# Fitting an antibody to the helices and strand of a Microviridae protein

A lysine at the start of a helix stood out at this site, because both chains of the starting antibody Fv touched it. The target was a nonstructural protein from unclassified Microviridae, possibly a single domain of it.

Target sequence: MKIFTVHDSKAEAYLPPFYMKTKGEALRAFETTVKDTNSQFNKYPHDYTLVELGNFDENSAAIVTHQAPLILANASEYIH

Starting design: VH: EVQLVESGGGLVQPGKSLKLSCEASGFDFSISQMHWVRQAPGRGLESVAYINHDGSEIKYADAVKGRFTVSRDNAKNLLFLQMNILKSEDTAMYYCARILGEFNYWGQGTMVTVSS VL: DIQMTQSPSSLPASLGDRVTINCQASQDLFGEVNWYQQKPGKAPKLLIYYASDLKDGVPSRFSGSGSGRDSSFTISSLESEDIGSYYCQQDLELPLTFGPGTKLEIK

This is the structural model for those sequences.
């Protein structure tokens, strides 16, 4: 499992993390939320950035993080 | 519009060095993971190097480890590939690319020819 | 590294044909496969990402699917502008790896 979150640059904080099998799943879920006109990601898209934090090993329960959060996409990239 | 423009290719002798540059515009380069991908004449595509948004994570193809160095200057929207100890098998078109889901941007490439 | 194979390597076809190109990975990709068209002297152009998602502006005659290690790319009715080389590419892990390509030719 890969571990993801969203950085809120206005709050200077990360949202609760979530787990997906692949970055493609996370990107698709993120895009869906960004395109929801009721979401904060849609209203303030420059503020929200999807990141990958690391991996969760389902066999050992080990969490291994990347050296730094790996930026995937900013919400504004889905809005034109 | 999104643009990636590679430069610095040319004809060089084996054992020499070249530095490739890629200038990015039309997207936020400073948050983007970037790739160098090469294609030998008449051959397929091969990943050369990967660099994350701030340069803290870098990966190389085995064939170029120790000889090539990828770097970036986010203030100038530039991606670089320093190629040292060039070999004939490094002859290829070199592309600068962003490859992340639908965010898939390629330059037109710069040709590197390594020949005596 | 994830090895990618691709078949056929060369594909002669007639206008209006349904064309299918297959790609196989050395491990399950979980849908992390992209498909590119490359014209001679040009950079690759993304057609399909995440196995089946059509890139904006790509004609609807192009489609893709993937399950486990196997992915396929289909042109429902071949047009003359579809001549070129086609590559699959896994986007699951670094280094990103490409299939060897399929050269599509109009008979």

All structures and binding effects described here came from computation, not from measurement. Numbering is sequential along each chain and follows no antibody scheme. Antibody residues carry the prefix VH or VL, and unprefixed residues belong to the target.

The lysine was K23. VL covered the beginning of its helix, while VH lay along the strand from L70 to N74 and reached the helical residues E77 and Y78. Each trial made one mutation in the incumbent, the best design up to that point.

## VH along the strand and its neighboring helices

In trial 1, VH F103W appeared to impair predicted binding severely. The phenylalanine, in CDR-H3, had rested against E77 and Y78. Tryptophan kept both and reached A73, but VH R98 lost its hydrogen bond to the L72 backbone and VH E102 came away from Y78. The larger ring probably crowded its neighbors, and it was not kept.

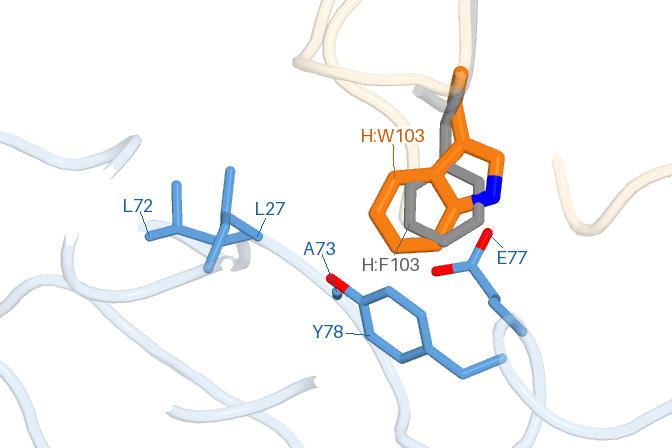
VH F103W, with the old side chain in gray, the new one in orange, and target L27, L72, A73, E77 and Y78 in blue. The close-ups each come from a single predicted structure, whose polar contacts are dashed; the text counts only contacts that most of the models share.

What VH N52S did to predicted binding in trial 2 was improve it. The asparagine, in CDR-H2, had packed against L70, which serine only grazed. The adjacent VH H53 now settled onto L70, although VH Q33 lost a hydrogen bond to the I71 backbone. A smaller side chain may have made room for the histidine ring to cover the leucine. This variant became the incumbent.

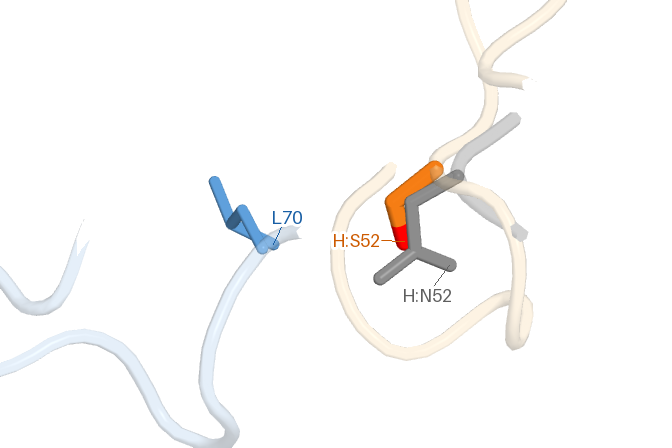
VH N52S beside target L70.

Applied to the incumbent in trial 3, VH L100T was computed to be binding-neutral. The leucine, in CDR-H3, had spanned K23, L27 and L72, whereas threonine reached only L72. VH R98 lost its backbone hydrogen bond to L72, but VH Q33 regained its bond to I71 and VH F103 picked up A73. These changes may have balanced out, and leucine stayed.

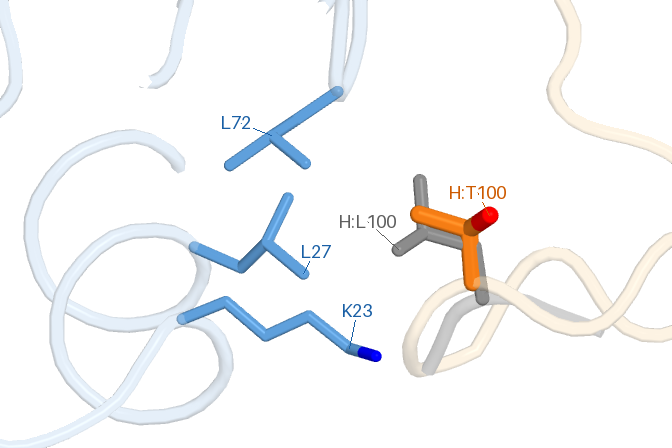
VH L100T with target K23, L27 and L72.

VH L100V, in trial 4, appeared to have no real effect on modelled binding. Valine held L27 and L72 and let go of K23. The same gains at VH Q33 and VH F103 appeared, while VH H53 left L70 and VL D91 lost a backbone hydrogen bond to K23. The incumbent stood, though leucine's full reach seemed dispensable.

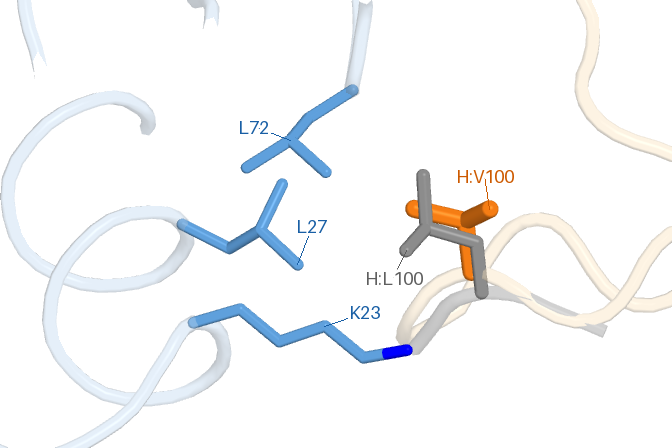
VH L100V with target K23, L27 and L72.

## Around target K23

What VL L94E did in trial 5 was improve predicted binding. The leucine, in CDR-L3, had made no lasting contact with the target, whereas glutamate formed a salt bridge with K23. Giving the lysine a negative partner from an idle position was the likeliest source of the gain.

Other contacts moved too. VH H53 gained a hydrogen bond to the I71 backbone, VH F103 met A73, and VL E32 packed against G24. The salt bridge from VL D53 to R28 disappeared, as did the backbone hydrogen bonds linking VH R98 to L72 and VL D91 to K23. VL L94E was carried forward alongside VH N52S.

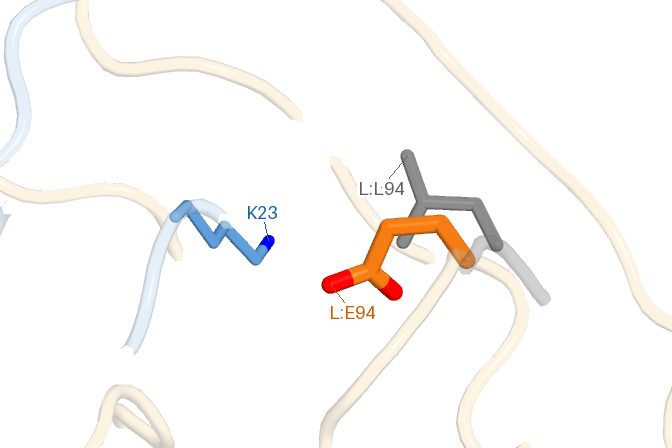
VL L94E beside target K23.

Applied to this new incumbent in trial 6, VH L100W was predicted to disfavor binding strongly. Tryptophan kept all three of leucine's partners and added a hydrogen bond to the L72 backbone, and VL D91 regained a salt bridge with K23. However, the contacts just acquired by VH H53, VH F103 and VL E32 were lost. Since two smaller residues had been tolerated here, excess bulk was the probable fault, and the mutation was dropped.

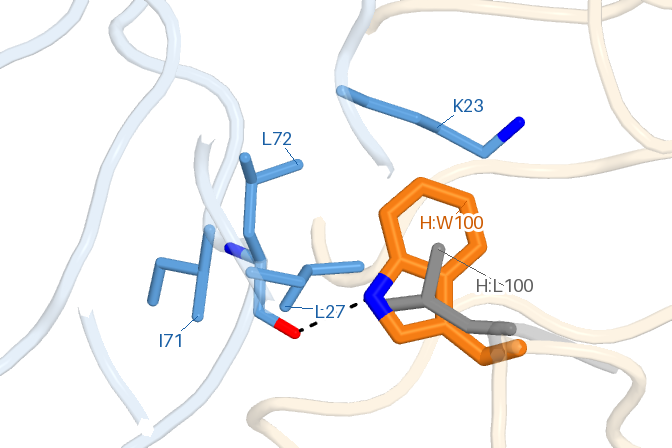
VH L100W among target K23, L27, I71 and L72.

In trial 7, VL E94D appeared to leave computed binding about where it was. Aspartate preserved the salt bridge with K23, and VH R98 recovered its hydrogen bond to the L72 backbone. The negative charge seemed to matter more than the length of the side chain carrying it. Glutamate was retained.

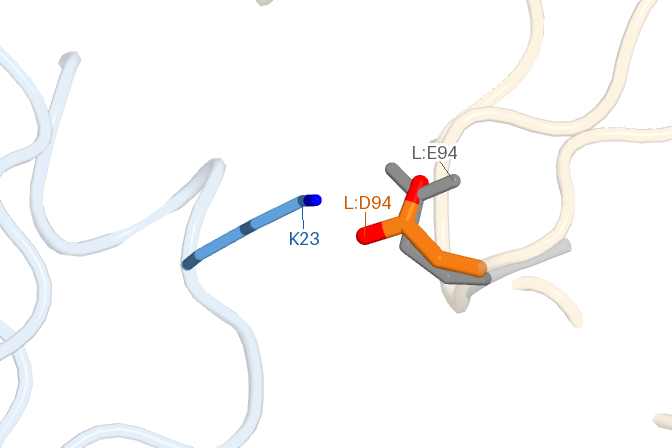
VL E94D beside target K23.

## Either end of the strand

What VH R98S did to predicted binding in trial 8 was reduce it sharply. The arginine, in CDR-H3, had formed a salt bridge with E77, while serine found no stable partner. The antibody shifted on the target, VH H53 lost its hydrogen bond to I71, and VL E32 lost both its packing on G24 and its bond to the E25 backbone. Losses in both chains suggested that the arginine helped position the whole Fv, and it stayed.

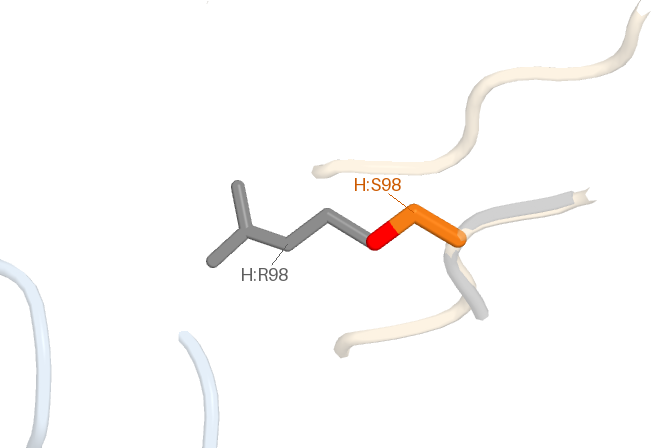
VH R98S, with the old binder laid onto the new pose and no target residue near enough to draw.

Applied to the incumbent in trial 9, VH E57D was neutral for modelled binding. This CDR-H2 glutamate lay against L70, and aspartate did the same with no changes elsewhere. The contact apparently did not need the extra methylene group. The incumbent was unchanged.

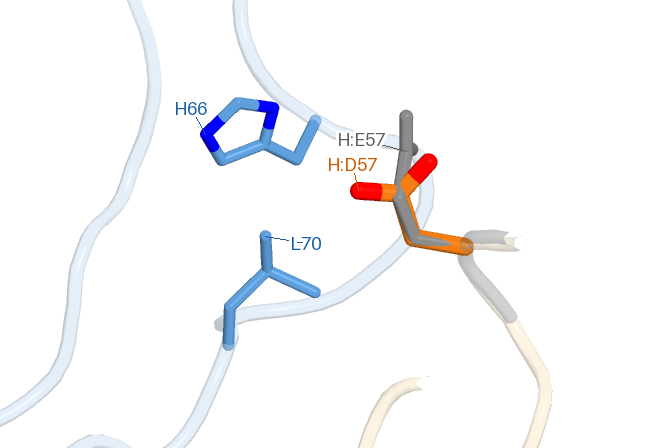
VH E57D with target H66 and L70.

VH D54T, in trial 10, appeared to impair predicted binding. The aspartate had only brushed the loop residues A68 and P69, and threonine made no persistent contact, so direct contacts explained little. Next door, VH H53 lost its hydrogen bond to the I71 backbone, hinting that aspartate supported the shape of CDR-H2. The mutation was discarded.

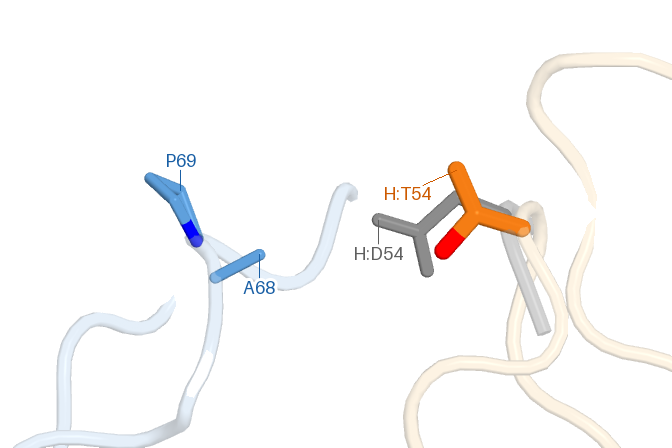
VH D54T near target A68 and P69.

## The VL and VH sides of the site

What VL E32H did in trial 11 was greatly reduce computed binding. The glutamate, in CDR-L1, had hydrogen-bonded to T22 and to the backbone of G24 and E25, and had formed a salt bridge with R28. Histidine kept the T22 and G24 contacts but lost E25 and R28. VL Y50 also left G24, while VL D53 paired with R28 again.

The first turn of a helix exposes backbone NH groups that suit a carboxylate, and a mostly neutral histidine probably could not serve both these and the arginine. Glutamate remained.

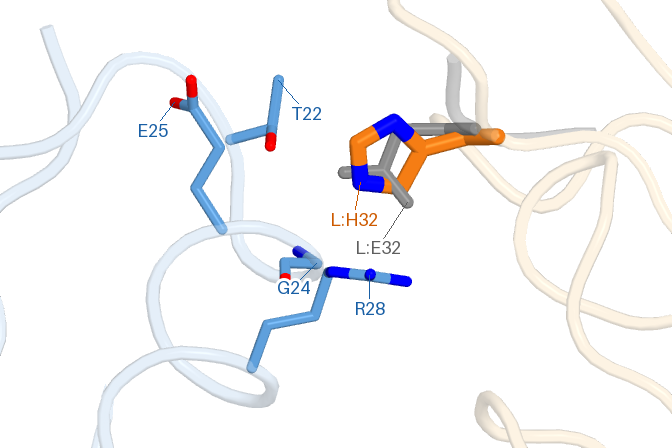
VL E32H with target T22, G24, E25 and R28.

Applied to the incumbent in trial 12, VH S52V was predicted to disfavor binding. Valine packed against L70, which serine had hardly reached, but VH H53 and VH E57 both lost that leucine, and VH H53 also lost its bond to I71. Asparagine and valine had each contacted L70 directly and each fared worse than serine, suggesting that this position served best by leaving room. Serine was kept.

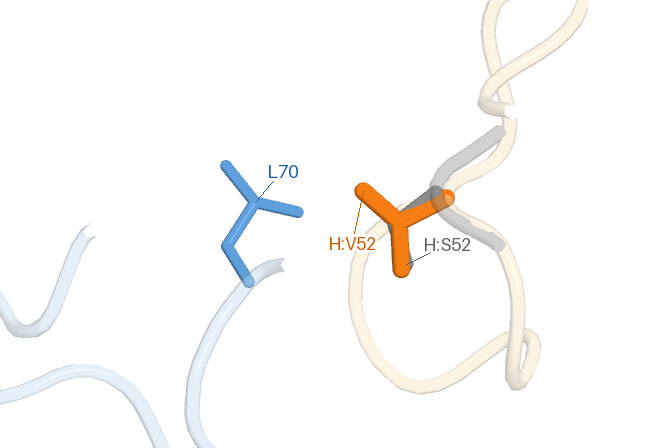
VH S52V beside target L70.

In trial 13, VL D91N appeared to make no real difference to predicted binding. This CDR-L3 aspartate had formed a salt bridge with K23 in the starting design but only skimmed it in the incumbent, and asparagine had no regular contact. VL D53 regained R28, while VH F103 lost A73 and VL E32 loosened its hold on G24 and E25. With VL E94 serving the lysine, a second charge was perhaps redundant. The incumbent stood.

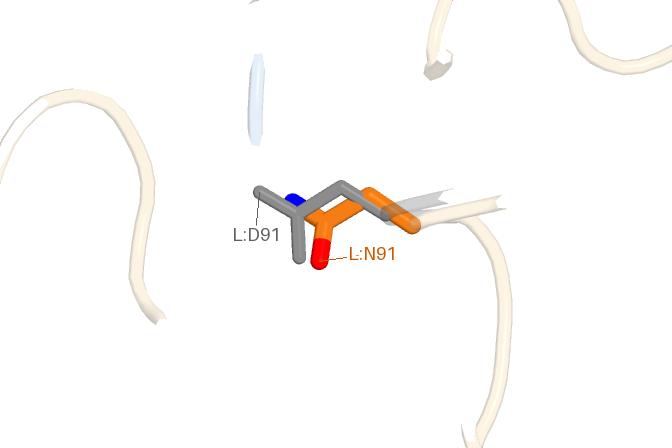
VL D91N, with no target residue close enough to draw.

What VL Y50F did to modelled binding in trial 14 was essentially nothing. Both rings, in CDR-L2, lay against G24 and R28, and no other contact changed. The hydroxyl group therefore seemed to add little, though tyrosine stayed.

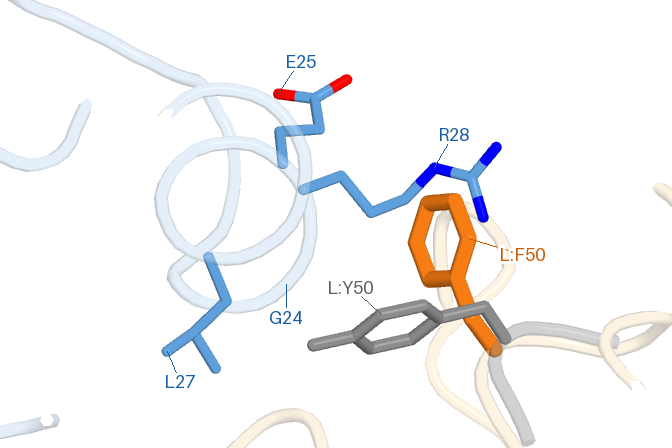
VL Y50F with target G24, E25, L27 and R28.

Applied to the incumbent in trial 15, VH R98F heavily disfavored predicted binding. The variant could not be placed reliably on the target, so its contacts could not be read. Phenylalanine, like serine, lacks the charge to pair with E77, which was plausibly their shared problem. Arginine was retained.

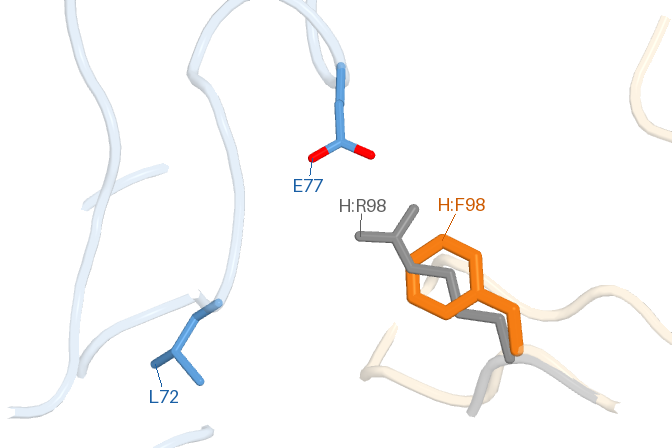
VH R98F laid onto the earlier design's pose, with target L72 and E77.

VL D91G, in trial 16, appeared to have no appreciable effect on computed binding. Removing the side chain ended its faint contact with K23. VH L100 also lost K23, and VL E32 lost its bond to the E25 backbone. As with asparagine, the result suggested that the aspartate now contributed little. The incumbent was unchanged.

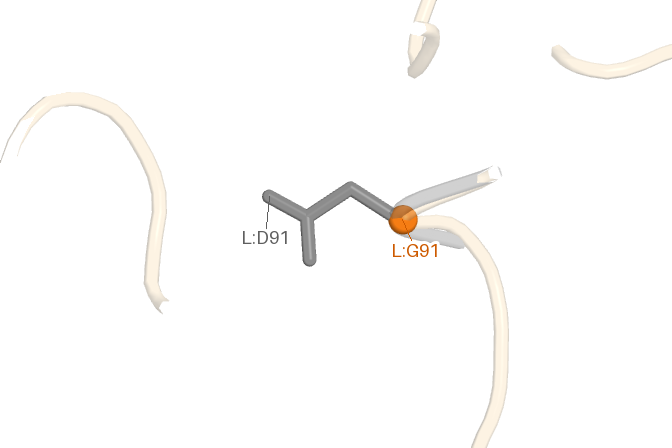
VL D91G, with no target residue within drawing range.

## The interface as a whole

The best design was the one from trial 5, carrying VH N52S and VL L94E. Its predicted binding was far better than that of the start, and its interface was modelled with confidence.

Final design: VH: EVQLVESGGGLVQPGKSLKLSCEASGFDFSISQMHWVRQAPGRGLESVAYISHDGSEIKYADAVKGRFTVSRDNAKNLLFLQMNILKSEDTAMYYCARILGEFNYWGQGTMVTVSS VL: DIQMTQSPSSLPASLGDRVTINCQASQDLFGEVNWYQQKPGKAPKLLIYYASDLKDGVPSRFSGSGSGRDSSFTISSLESEDIGSYYCQQDLEEPLTFGPGTKLEIK

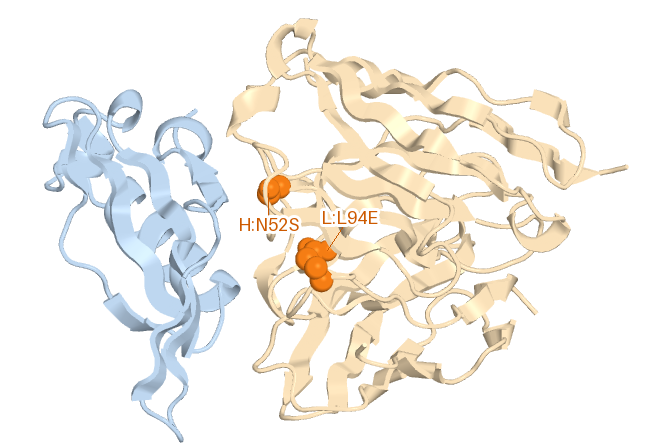
The final complex, with the target in pale blue, the binder in pale orange, and the side chains from VH N52S and VL L94E as orange spheres.

The predictions favored complementary charges at three places: arginine at VH 98 for E77, glutamate at VL 32 for R28 and the start of its helix, and either acidic residue at VL 94 for K23. Along the strand, they favored a small serine at VH 52 and aspartate at VH 54, probably because these let VH H53 cover L70 and bond to the I71 backbone. Packing was best served by a modest side chain at VH 100, where leucine, valine and threonine did about equally well, and by phenylalanine at VH 103. Either tyrosine or phenylalanine suited VL 50, and VH 57 and VL 91 tolerated the changes tried.

The predictions argued against tryptophan at VH 100 or VH 103, against a larger residue at VH 52 or threonine at VH 54, and against removing the charge at VH 98 or VL 32. Several of these mutations added contacts of their own while costing their neighbors others, so each was best judged by its effect across the whole interface.